Nanobody mutations at a charged surface of MtbC1

The site on the methanogenic corrinoid protein MtbC1 mixes acidic and basic side chains with a few hydrophobic ones, spread over helices and loops. A binder has to cover this surface while replacing the hydrogen bonds that its polar groups would otherwise make with water. All structures and outcomes here are computed predictions, unverified by experiment.

Target sequence: MRKLYEELFSALKEHDKEKAVKLAMNALENRVVDVITLYEELLTPILNSVIEEFQDEDMLIWEEHVRSEIVLCIIENAYLYILKEREQRGVNKEEEVIVLCPKFEDHIIGAKMAADIFTIAGYETIFIGSNTPWNTVIKAIEVKKPKIVCISVTNFYNIVETKNTIENIKKNFNYDIKFILSGYAFRNSDNLYKEIGGDIYIKDLKDIFLLG

Starting nanobody: QVQLVESGGGSVQAGGSLRLSCAASGKLFDVYVLGWFRQAPGKEREGVAALSYYSGTTYYADSVKGRFTVSLDNAKNTVYLQMNSLKPEDTALYYCAAALSGDLGNLEPEDFDYWGQGTQVTVSA

Backbone model:
């Protein structure tokens, strides 16, 4: 694990997309890690460390962007392993989950990781994507009628739009919808997710397996 | 904070079958891998089979592949070891174990954090 972390970190620091993707896919193929371990123990902490590497804001921005694009490529290449893990677990929740980021939230990686873990856990998962206005979410709910809506929020300023989204969903639908909140915006408060109308806060991706 | 209790051991003739059970309780959310180990008299404890909780991936020692099957009942928090085509060499004290780390790909005792008391399996010729 420590050697894989260091090799993957080095590949991302060097902007070596080919090496980073090969390292991650070989680790999945050889069962050195599973998908949730790749996401939580390797990709997430490596990306989060970029904040500590650079004091220059312009260096931080372009470095984070390049590394994030490489990480997204790794996530996309993991898709067949996600399906394999779902099949191996054999759990079918028979529930639809919609996963999204609210309007103004462009950071997509955390939400995409959560959607993949919902899939492994046995949910029928629809990942809408980032920057989703609440009226768009309403239309998706009309069609899919999910019992779970998961909203990922990275930037704290987007808590306001998240609250608006939850409030408008509750006004437009009277059946039970469970609101799951996740993302970096909630890191400093145990109660913020409840204050804005959420039912469950996911701190770690493995929490998804506890939803019942 | 994880308790493991094995059952299902006993004596069988070579070629027979046994199913071991391991009831797990406590903080199971933290458990990443559930496994079976065995120790014959005068020998070191060796890994037999394991199952990753989150991915469902199974692992087997070469000596038991095709004969033993590990499985998990999530509703009962019980891991099973189905042992078929038993040989006298399978005679050992069998332990259930749990690991809190995500280190996959080997069955090393030092990677496991919690252990059961063991259940005896004796295979006669």
């Amino acid at each position: 694990m420590r050697k894989l972390y260091e090799e993957l970190f080095s590949a991302l620091k060097e902007h070596d997309k080919e090496k980073a993707v090969k390292l991650a896919m070989n680790a999945l193929e050889n069962r050195v890690v599973d998908v949730i371990t790749l996401y939580e123990e390797l990709l997430t902490p490596i990306l989060n460390s970029v904040i500590e590497e650079f004091q220059d804001e312009d260096m931080l921005i372009w470095e984070e962007h390049v590394r994030s694009e490489i990480v997204l490529c790794i996530i996309e290449n993991a898709y067949l392993y996600i399906l394999k893990e779902r099949e191996q677990r054999g759990v079918n929740k028979e529930e639809e989950v919609i996963v999204l980021c609210p309007k103004f939230e462009d950071h997509i990686i955390g939400a995409k990781m959560a959607a993949d873990i919902f899939t492994i856990a046995g949910y029928e998962t629809i990942f809408i994507g980032s920057n989703t206005p609440w009226n768009t979410v309403i239309k998706a709910i009309e069609v899919k009628k999910p019992k779970i809506v998961c909203i990922s929020v990275t930037n704290f300023y987007n808590i306001v739009e998240t609250k608006n989204t939850i409030e408008n969903i509750k006004k437009n639908f009277n059946y039970d919808i469970k609101f799951i909140l996740s993302g970096y915006a909630f890191r400093n408060s145990d109660n913020l997710y409840k204050e804005i109308g959420g039912d469950i806060y996911i701190k770690d991706l493995k929490d998804i397996f506890l939803l019942g | 904070q994880v308790q493991l209790v094995e059952s299902g051991g006993g004596s069988v003739q070579a070629g027979g079958s046994l199913r071991l059970s391991c009831a797990a309780s406590g903080k199971l959310f933290d458990v990443y891998v559930l496994g079976w180990f065995r120790q014959a008299p005068g020998k070191e404890r060796e890994g037999v089979a394991a199952l990753s909780y989150y991915s469902g991936t199974t692992y087997y020692a070469d000596s038991v592949k095709g004969r033993f099957t590990v499985s998990l009942d999530n509703a009962k928090n019980t891991v099973y070891l189905q042992m078929n085509s038993l040989k006298p060499e399978d005679t050992a004290l069998y332990y259930c174990a749990a690991a809190l780390s995500g280190d996959l790909g080997n069955l090393e005792p030092e990677d496991f954090d919690y252990w059961g008391q063991g259940t005896q399996v004796t295979v006669s010729a």

Numbering runs sequentially along each chain, with no antibody scheme. At the start, CDR1 rests Phe29 on target Leu210, and its Tyr32 hydrogen-bonds to target Asp34 and Thr37. In CDR2, Tyr54 lies against target Ile36, Lys206 and Phe209, while Ser55 and Thr57 hydrogen-bond to target Gln88. CDR3 sets Leu104 against target Arg31, Val33 and Asp34. Each design is made from the best so far, the incumbent, and compared with it.

With the starting nanobody as the baseline, G102I+G105D lowers predicted affinity. Neither CDR3 glycine has a steady target contact beforehand, and the mutant cannot be placed reliably. The loop may need glycine's flexibility or small size, but the contacts do not show which mutation matters.

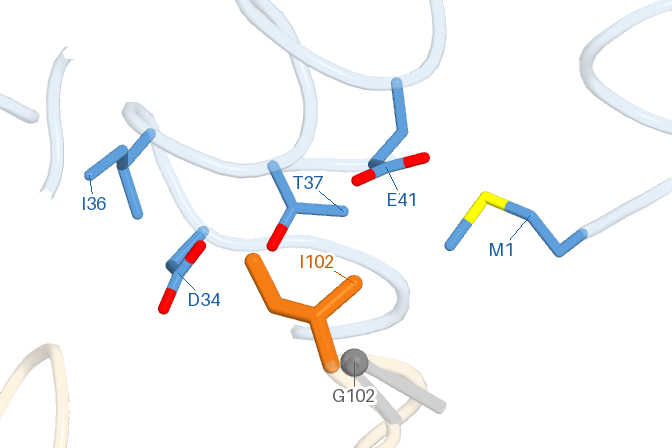
G102I laid onto the earlier pose near target Met1, Thr37 and Glu41, with the old side chain gray, the new one orange and target residues blue. The close-ups each come from a single predicted structure, whose polar contacts are dashed; some don't hold up in repeat predictions, and the text doesn't count them.

There is reason to expect that Y54T+G56N makes binding weaker. In CDR2, Tyr54 covers target Ile36, Lys206 and Phe209, while Gly56 only grazes target Gln88 and Arg89. The mutant's placement is uncertain. Losing the aromatic ring is a plausible cause, though the mutations are not separated.

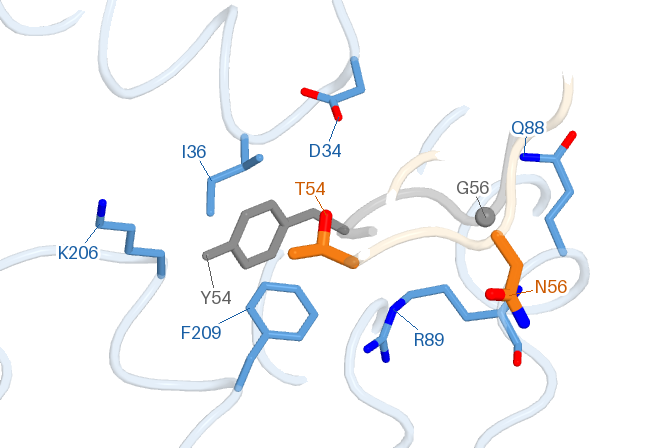
Y54T+G56N laid onto the earlier pose near target Gln88, Arg89, Lys206 and Phe209.

Following G56H, the modelled complex is much more stable. Histidine lies against target Arg89, which glycine scarcely reached, and a flat ring suits arginine's broad side chain. CDR1 also adjusts: Asp30 gains a salt bridge to target Lys206, and Tyr32 trades its hydrogen bonds to target Asp34 and Thr37 for one to Glu40, while also meeting Lys206. Binder Tyr54 leaves target Ile36. The gain may therefore reflect reseating as well as the ring itself. This design becomes the incumbent.

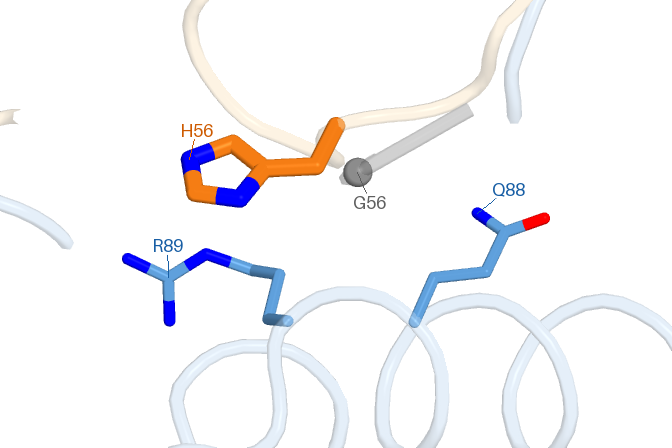
G56H beside target Gln88 and Arg89.

Against that baseline, Y32R+S52G raises predicted affinity. Binder Tyr32 hydrogen-bonded to target Glu40, whereas arginine forms salt bridges with Glu40 and Glu41, at the price of approaching the like-charged Lys206. In CDR2, removing the Ser52 hydroxyl gives up a hydrogen bond to target Asp34. The charge pairing looks favorable, but neither mutation can be credited alone. Both are carried forward.

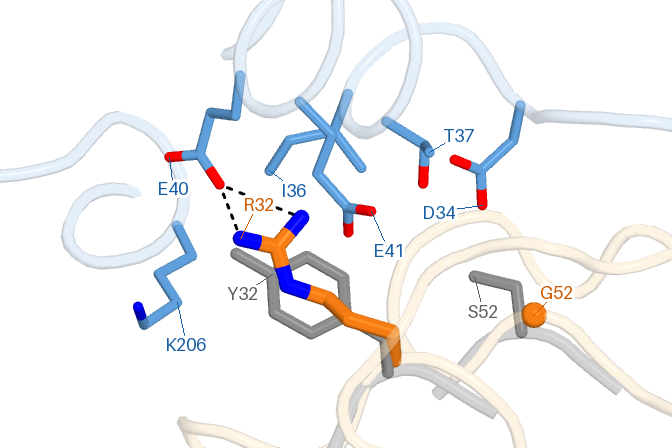
Y32R+S52G with target Asp34, Glu40, Glu41 and Lys206.

G102Q is expected to weaken binding. The binder's Gly102 backbone now hydrogen-bonds to target Glu41, and glutamine keeps no steady contact. Neighboring Asp103 gains contact with target Val32 but loses its bond to the Met1 backbone, and binder Leu104 loses its backbone pairing with Val32. A side chain here seems to disturb the way CDR3 presents its main chain.

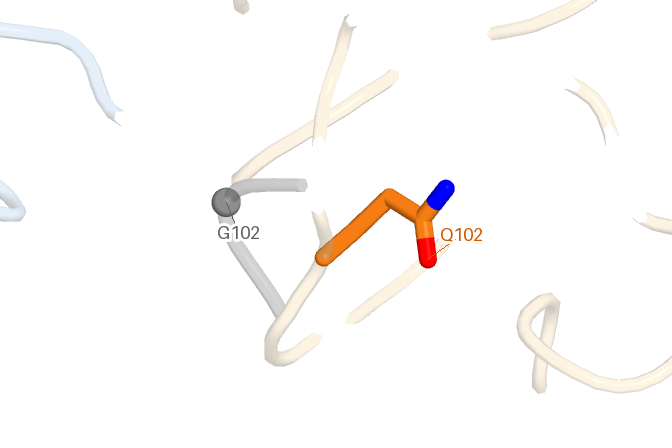
G102Q with the old binder laid onto the new pose, and no target residue close enough to draw.

Following Y54S, the predicted complex is far less stable. Binder Tyr54 rests on target Lys206 and Phe209 and bonds through its backbone to Arg89, while the serine mutant has no dependable placement. This single mutation suggests that the ring is an anchor, covering nonpolar surface that a small hydroxyl side chain cannot.

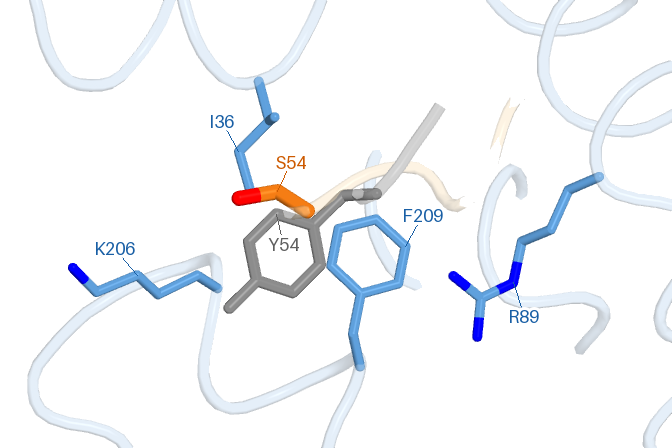
Y54S near target Ile36, Arg89, Lys206 and Phe209.

H56W keeps predicted affinity at about the incumbent's level. Histidine contacts target Gln88 and Arg89, whereas tryptophan keeps Arg89 and reaches Val91. Binder Phe29 gains a backbone hydrogen bond to target Lys206, and binder Ser55 loses contact with target Glu85. Either ring apparently serves, and histidine stays.

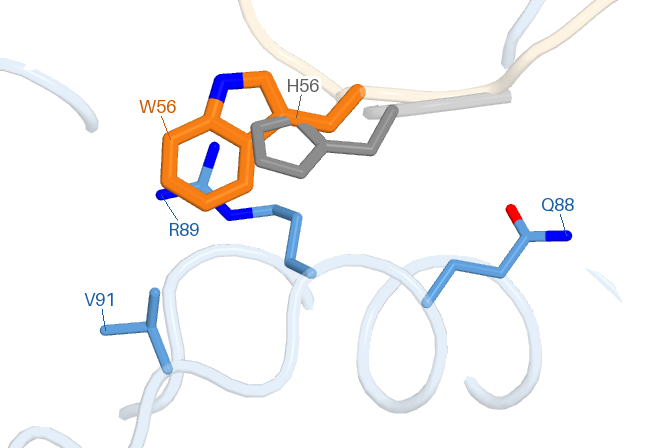
H56W beside target Gln88, Arg89 and Val91.

There is reason to expect that H56G+T57V makes binding much weaker. Glycine gives up the contact with target Arg89 and only brushes Gln88. Valine keeps threonine's contact with target Arg31 and adds Asp34 and Glu85, but cannot hydrogen-bond to Gln88, and binder Ser55 loses its bond to that residue too. Since adding His56 helped so much, its removal is the likelier cause.

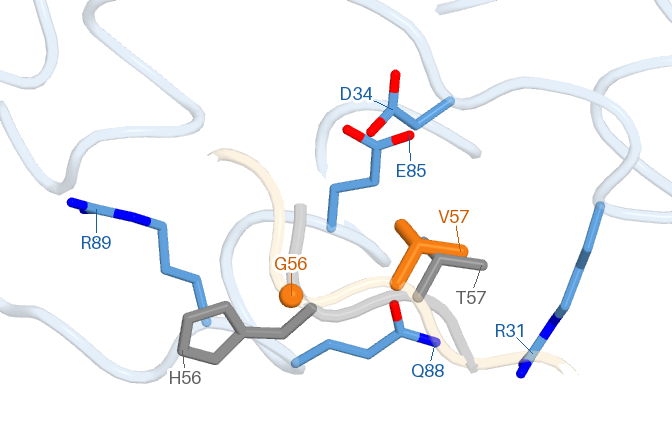
H56G+T57V with target Arg31, Asp34, Glu85, Gln88 and Arg89.

Following T57V+D103E, the modelled complex is more stable. Valine again exchanges the hydrogen bond to target Gln88 for contact with Asp34 and Glu85, still touching Arg31. In CDR3, the longer glutamate preserves aspartate's bond to the target Met1 backbone and also reaches Val32. Binder Phe29 gains a backbone bond to target Lys206, while binder Ser55 and His56 let go of target Gln88, and Ser55 of Glu85. The credit cannot be divided, but those Gln88 contacts look dispensable. Both mutations enter the incumbent.

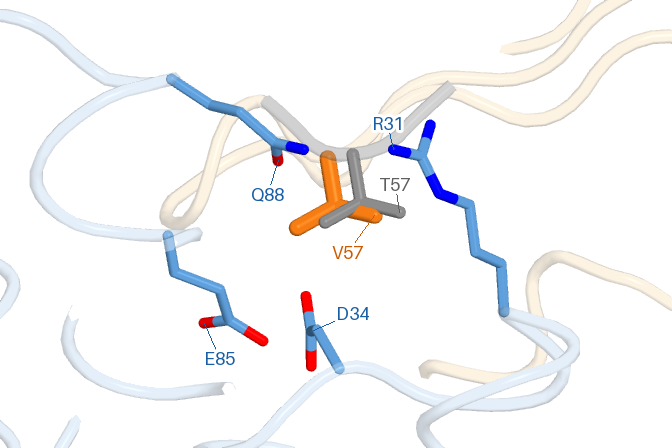
T57V beside target Arg31, Asp34, Glu85 and Gln88.

With this new baseline, V57Q sharply lowers predicted affinity. Glutamine restores a hydrogen bond to target Gln88 and still meets Asp34 and Glu85, but loses Arg31, which both threonine and valine touch. A compact, branched side chain may fit here better than a long polar one.

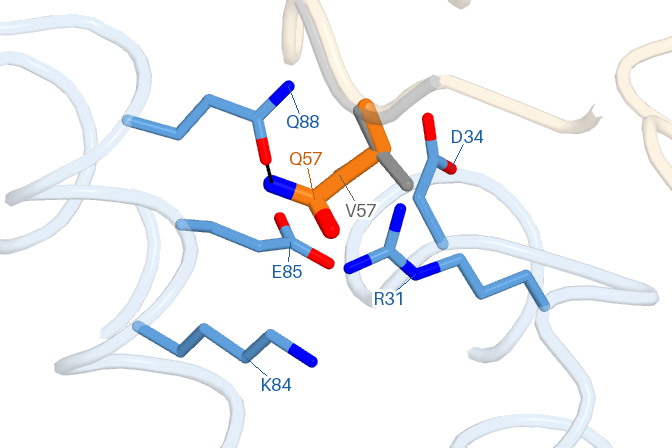
V57Q among target Arg31, Asp34, Glu85 and Gln88.

R32Y+E103Y is expected to make binding neither appreciably stronger nor weaker. Binder Tyr32 replaces the salt bridges with a hydrogen bond to target Glu40 and contact with Glu40 and Lys206. Binder Tyr103 gives up the Met1 backbone bond and Val32 contact, lying instead against target Met1, Leu4 and Val33. Binder Ser55 regains target Glu85, and the Gly102 backbone bonds to target Thr37. These gains seem to offset the lost polar contacts, and the incumbent stays.

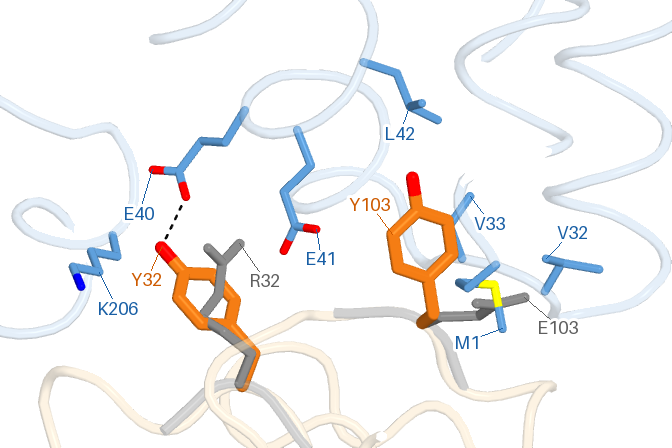
R32Y+E103Y with target Met1, Val33, Glu40, Glu41 and Lys206.

Following F29Y, the predicted complex is more stable. The CDR1 residue keeps its contact with target Leu210 and its backbone bond to Lys206. Tyrosine adds hydrogen bonds to target Asp204 and Asp207, and lies against Lys206 and Asp207. A hydroxyl on the ring plausibly suits this boundary between hydrophobic and acidic surface. The mutation is carried forward.

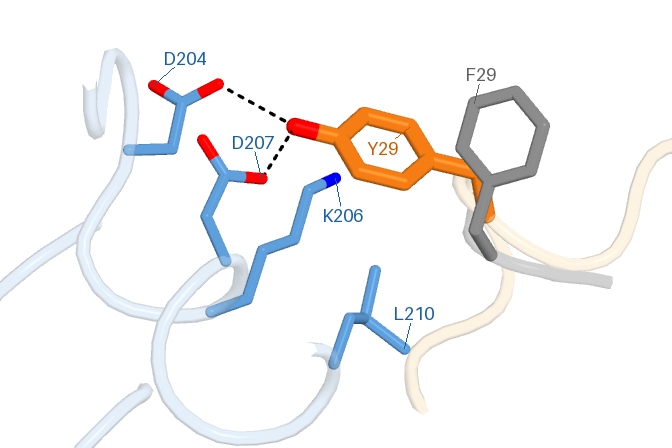
F29Y beside target Asp204, Lys206, Asp207 and Leu210.

Y54V+S55D greatly lowers predicted affinity relative to that design. Beforehand, binder Tyr54 covers target Lys206, Phe209 and Leu210, and Ser55 hydrogen-bonds to target Asp34. The mutant cannot be positioned with confidence. It both removes the ring and introduces an acid where serine met an acid, and either could contribute.

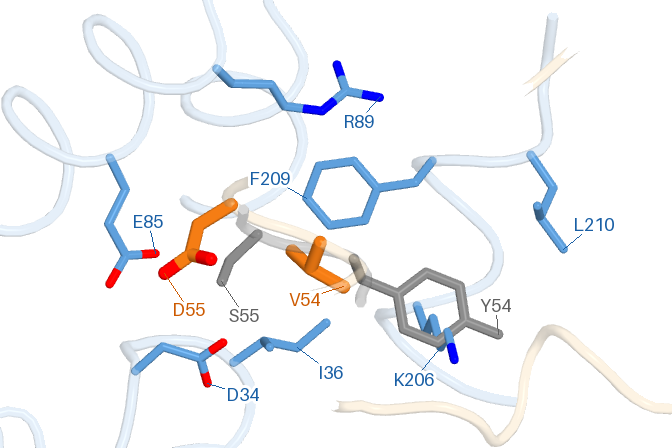
Y54V+S55D near target Asp34, Glu85, Lys206, Phe209 and Leu210.

There is reason to expect that E103Y alone leaves binding about the same. Tyrosine again trades glutamate's Met1 backbone bond and Val32 contact for a seat against target Met1, Leu4 and Val33, and binder Gly102 bonds to target Thr37. Glutamate stays. This result suggests that R32Y was also roughly neutral in the earlier pair, so arginine's salt bridges may offer little advantage over tyrosine.

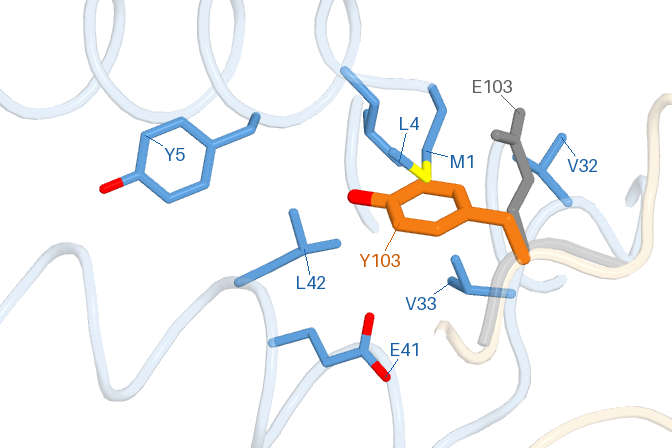
E103Y beside target Met1, Leu4, Val32 and Val33.

Following S55Q, the modelled complex is far less stable. Glutamine retains serine's hydrogen bond to target Asp34 and reaches Phe209, but its CDR2 neighbors suffer. His56 leaves target Arg89, Val57 leaves target Asp34, and Thr58 loses a hydrogen bond to target Arg31. The longer side chain probably pushes the loop out of place.

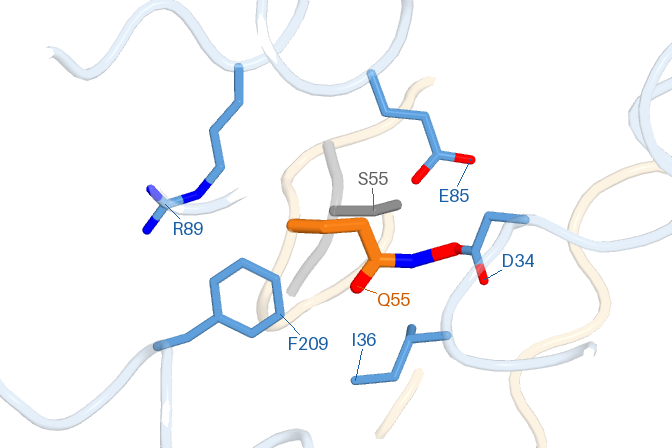
S55Q near target Asp34, Glu85, Arg89 and Phe209.

Compared with the incumbent, S55E lowers predicted affinity. Glutamate bonds to the backbone of target Val35 and Ile36 and contacts Ile36, Ile120 and Phe209. However, it replaces serine's hydrogen bond to target Asp34 with a negative charge close to Asp34 and Glu85. Binder Arg32 gains a bond to target Thr37 and moves clear of Lys206. Repulsion may outweigh these gains, but neutral glutamine fares worse still, so length is the more likely shared problem.

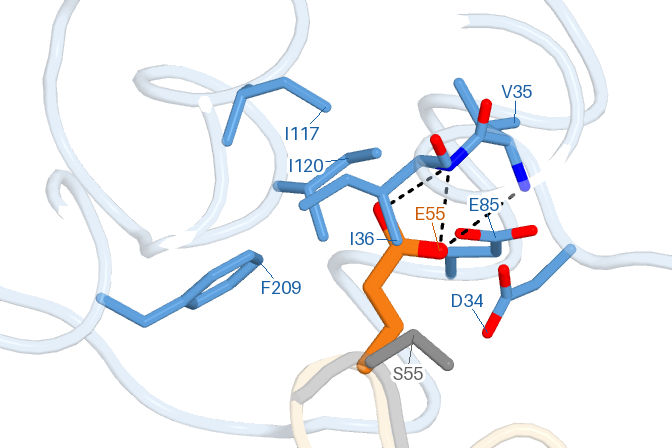
S55E among target Asp34, Val35, Ile36, Glu85 and Phe209.

D30Y+R32Y is expected to make binding weaker. Binder Asp30 formed a salt bridge with target Lys206, whereas Tyr30 finds no lasting partner. Binder Tyr32 replaces arginine's salt bridges with hydrogen bonds to target Glu40 and Lys206, and binder Tyr29 loses its backbone bond to Lys206. Because R32Y appeared tolerated earlier, losing Asp30 is the more probable cause, though it is not tested alone.

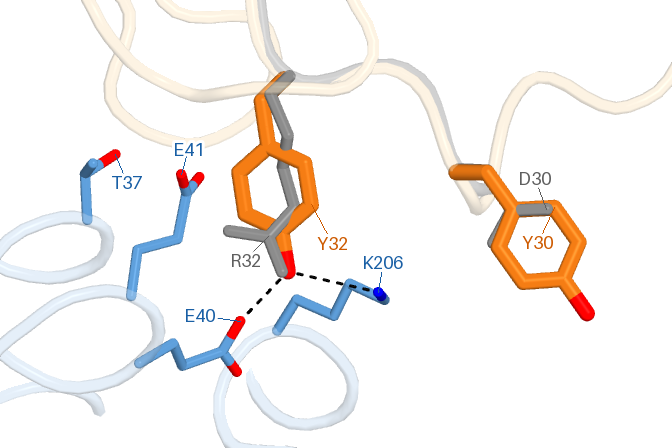
D30Y+R32Y with target Thr37, Glu40, Glu41 and Lys206.

Following G102L+L104Y, the predicted complex is much less stable. Binder Leu102 loses glycine's backbone bond to target Glu41 and only skims Met1 and Val32. Binder Tyr104 lies against target Arg31, Val33 and Asp34 but lacks leucine's backbone pairing with Val32. Binder Ser101 and Thr58 also lose hydrogen bonds, to target Glu41 and Arg31 respectively. Added contact between binder Arg32 and target Glu40 and Glu41 does not compensate. The pattern resembles G102Q, although L104Y may share the blame.

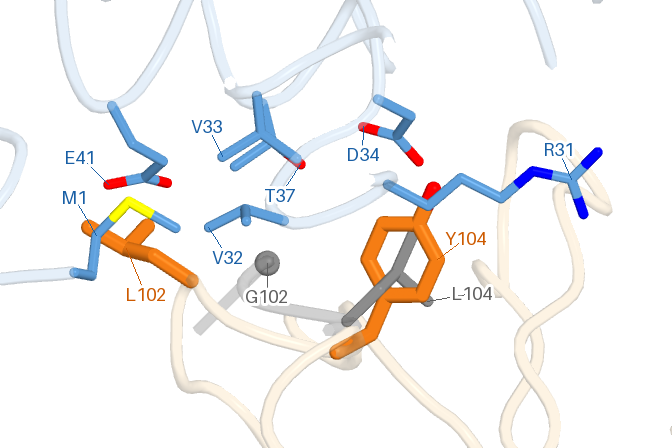
G102L+L104Y with target Met1, Arg31, Val32, Asp34 and Glu41.

The best design carries F29Y+Y32R+S52G+G56H+T57V+D103E. It is predicted to bind far more strongly than the starting nanobody, and its interface is modelled with confidence.

Final nanobody: QVQLVESGGGSVQAGGSLRLSCAASGKLYDVRVLGWFRQAPGKEREGVAALGYYSHVTYYADSVKGRFTVSLDNAKNTVYLQMNSLKPEDTALYYCAAALSGELGNLEPEDFDYWGQGTQVTVSA

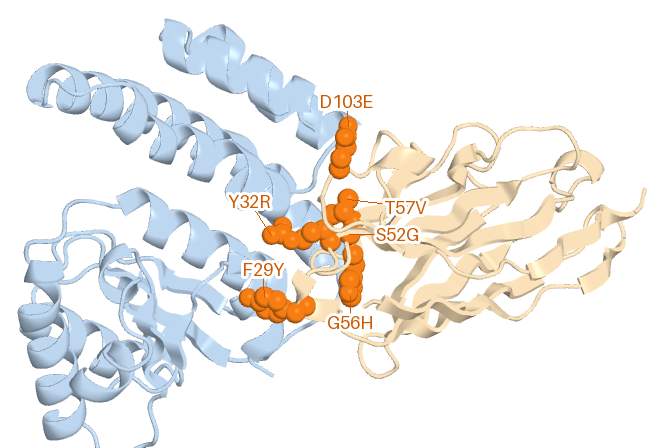
The whole final complex, with the target pale blue, the binder pale orange and side chains that differ from the start as orange spheres.

The predictions favor three aromatic contacts from the binder: tyrosine at 54 over target Lys206, Phe209 and Leu210, histidine or tryptophan at 56 against target Arg89, and tyrosine at 29 reaching target Asp204 and Asp207. They favor a small serine at 55 facing target Asp34, and a compact residue such as valine at 57 against target Arg31. Aspartate at 30 appears worth keeping opposite target Lys206. There is more freedom at 32, where arginine or tyrosine can engage target Glu40, and at 103, where glutamate or tyrosine can meet target Met1.

CDR3 binds largely through its backbone, and the predictions favor keeping Gly102, Leu104 and Gly105 so that it can pair with target Glu41, Val32 and Arg31. They argue against shrinking position 54, removing the ring at 56, placing long polar side chains at 55 or 57, or adding a side chain at 102. An extra contact is not expected to help when it costs the neighboring residues theirs.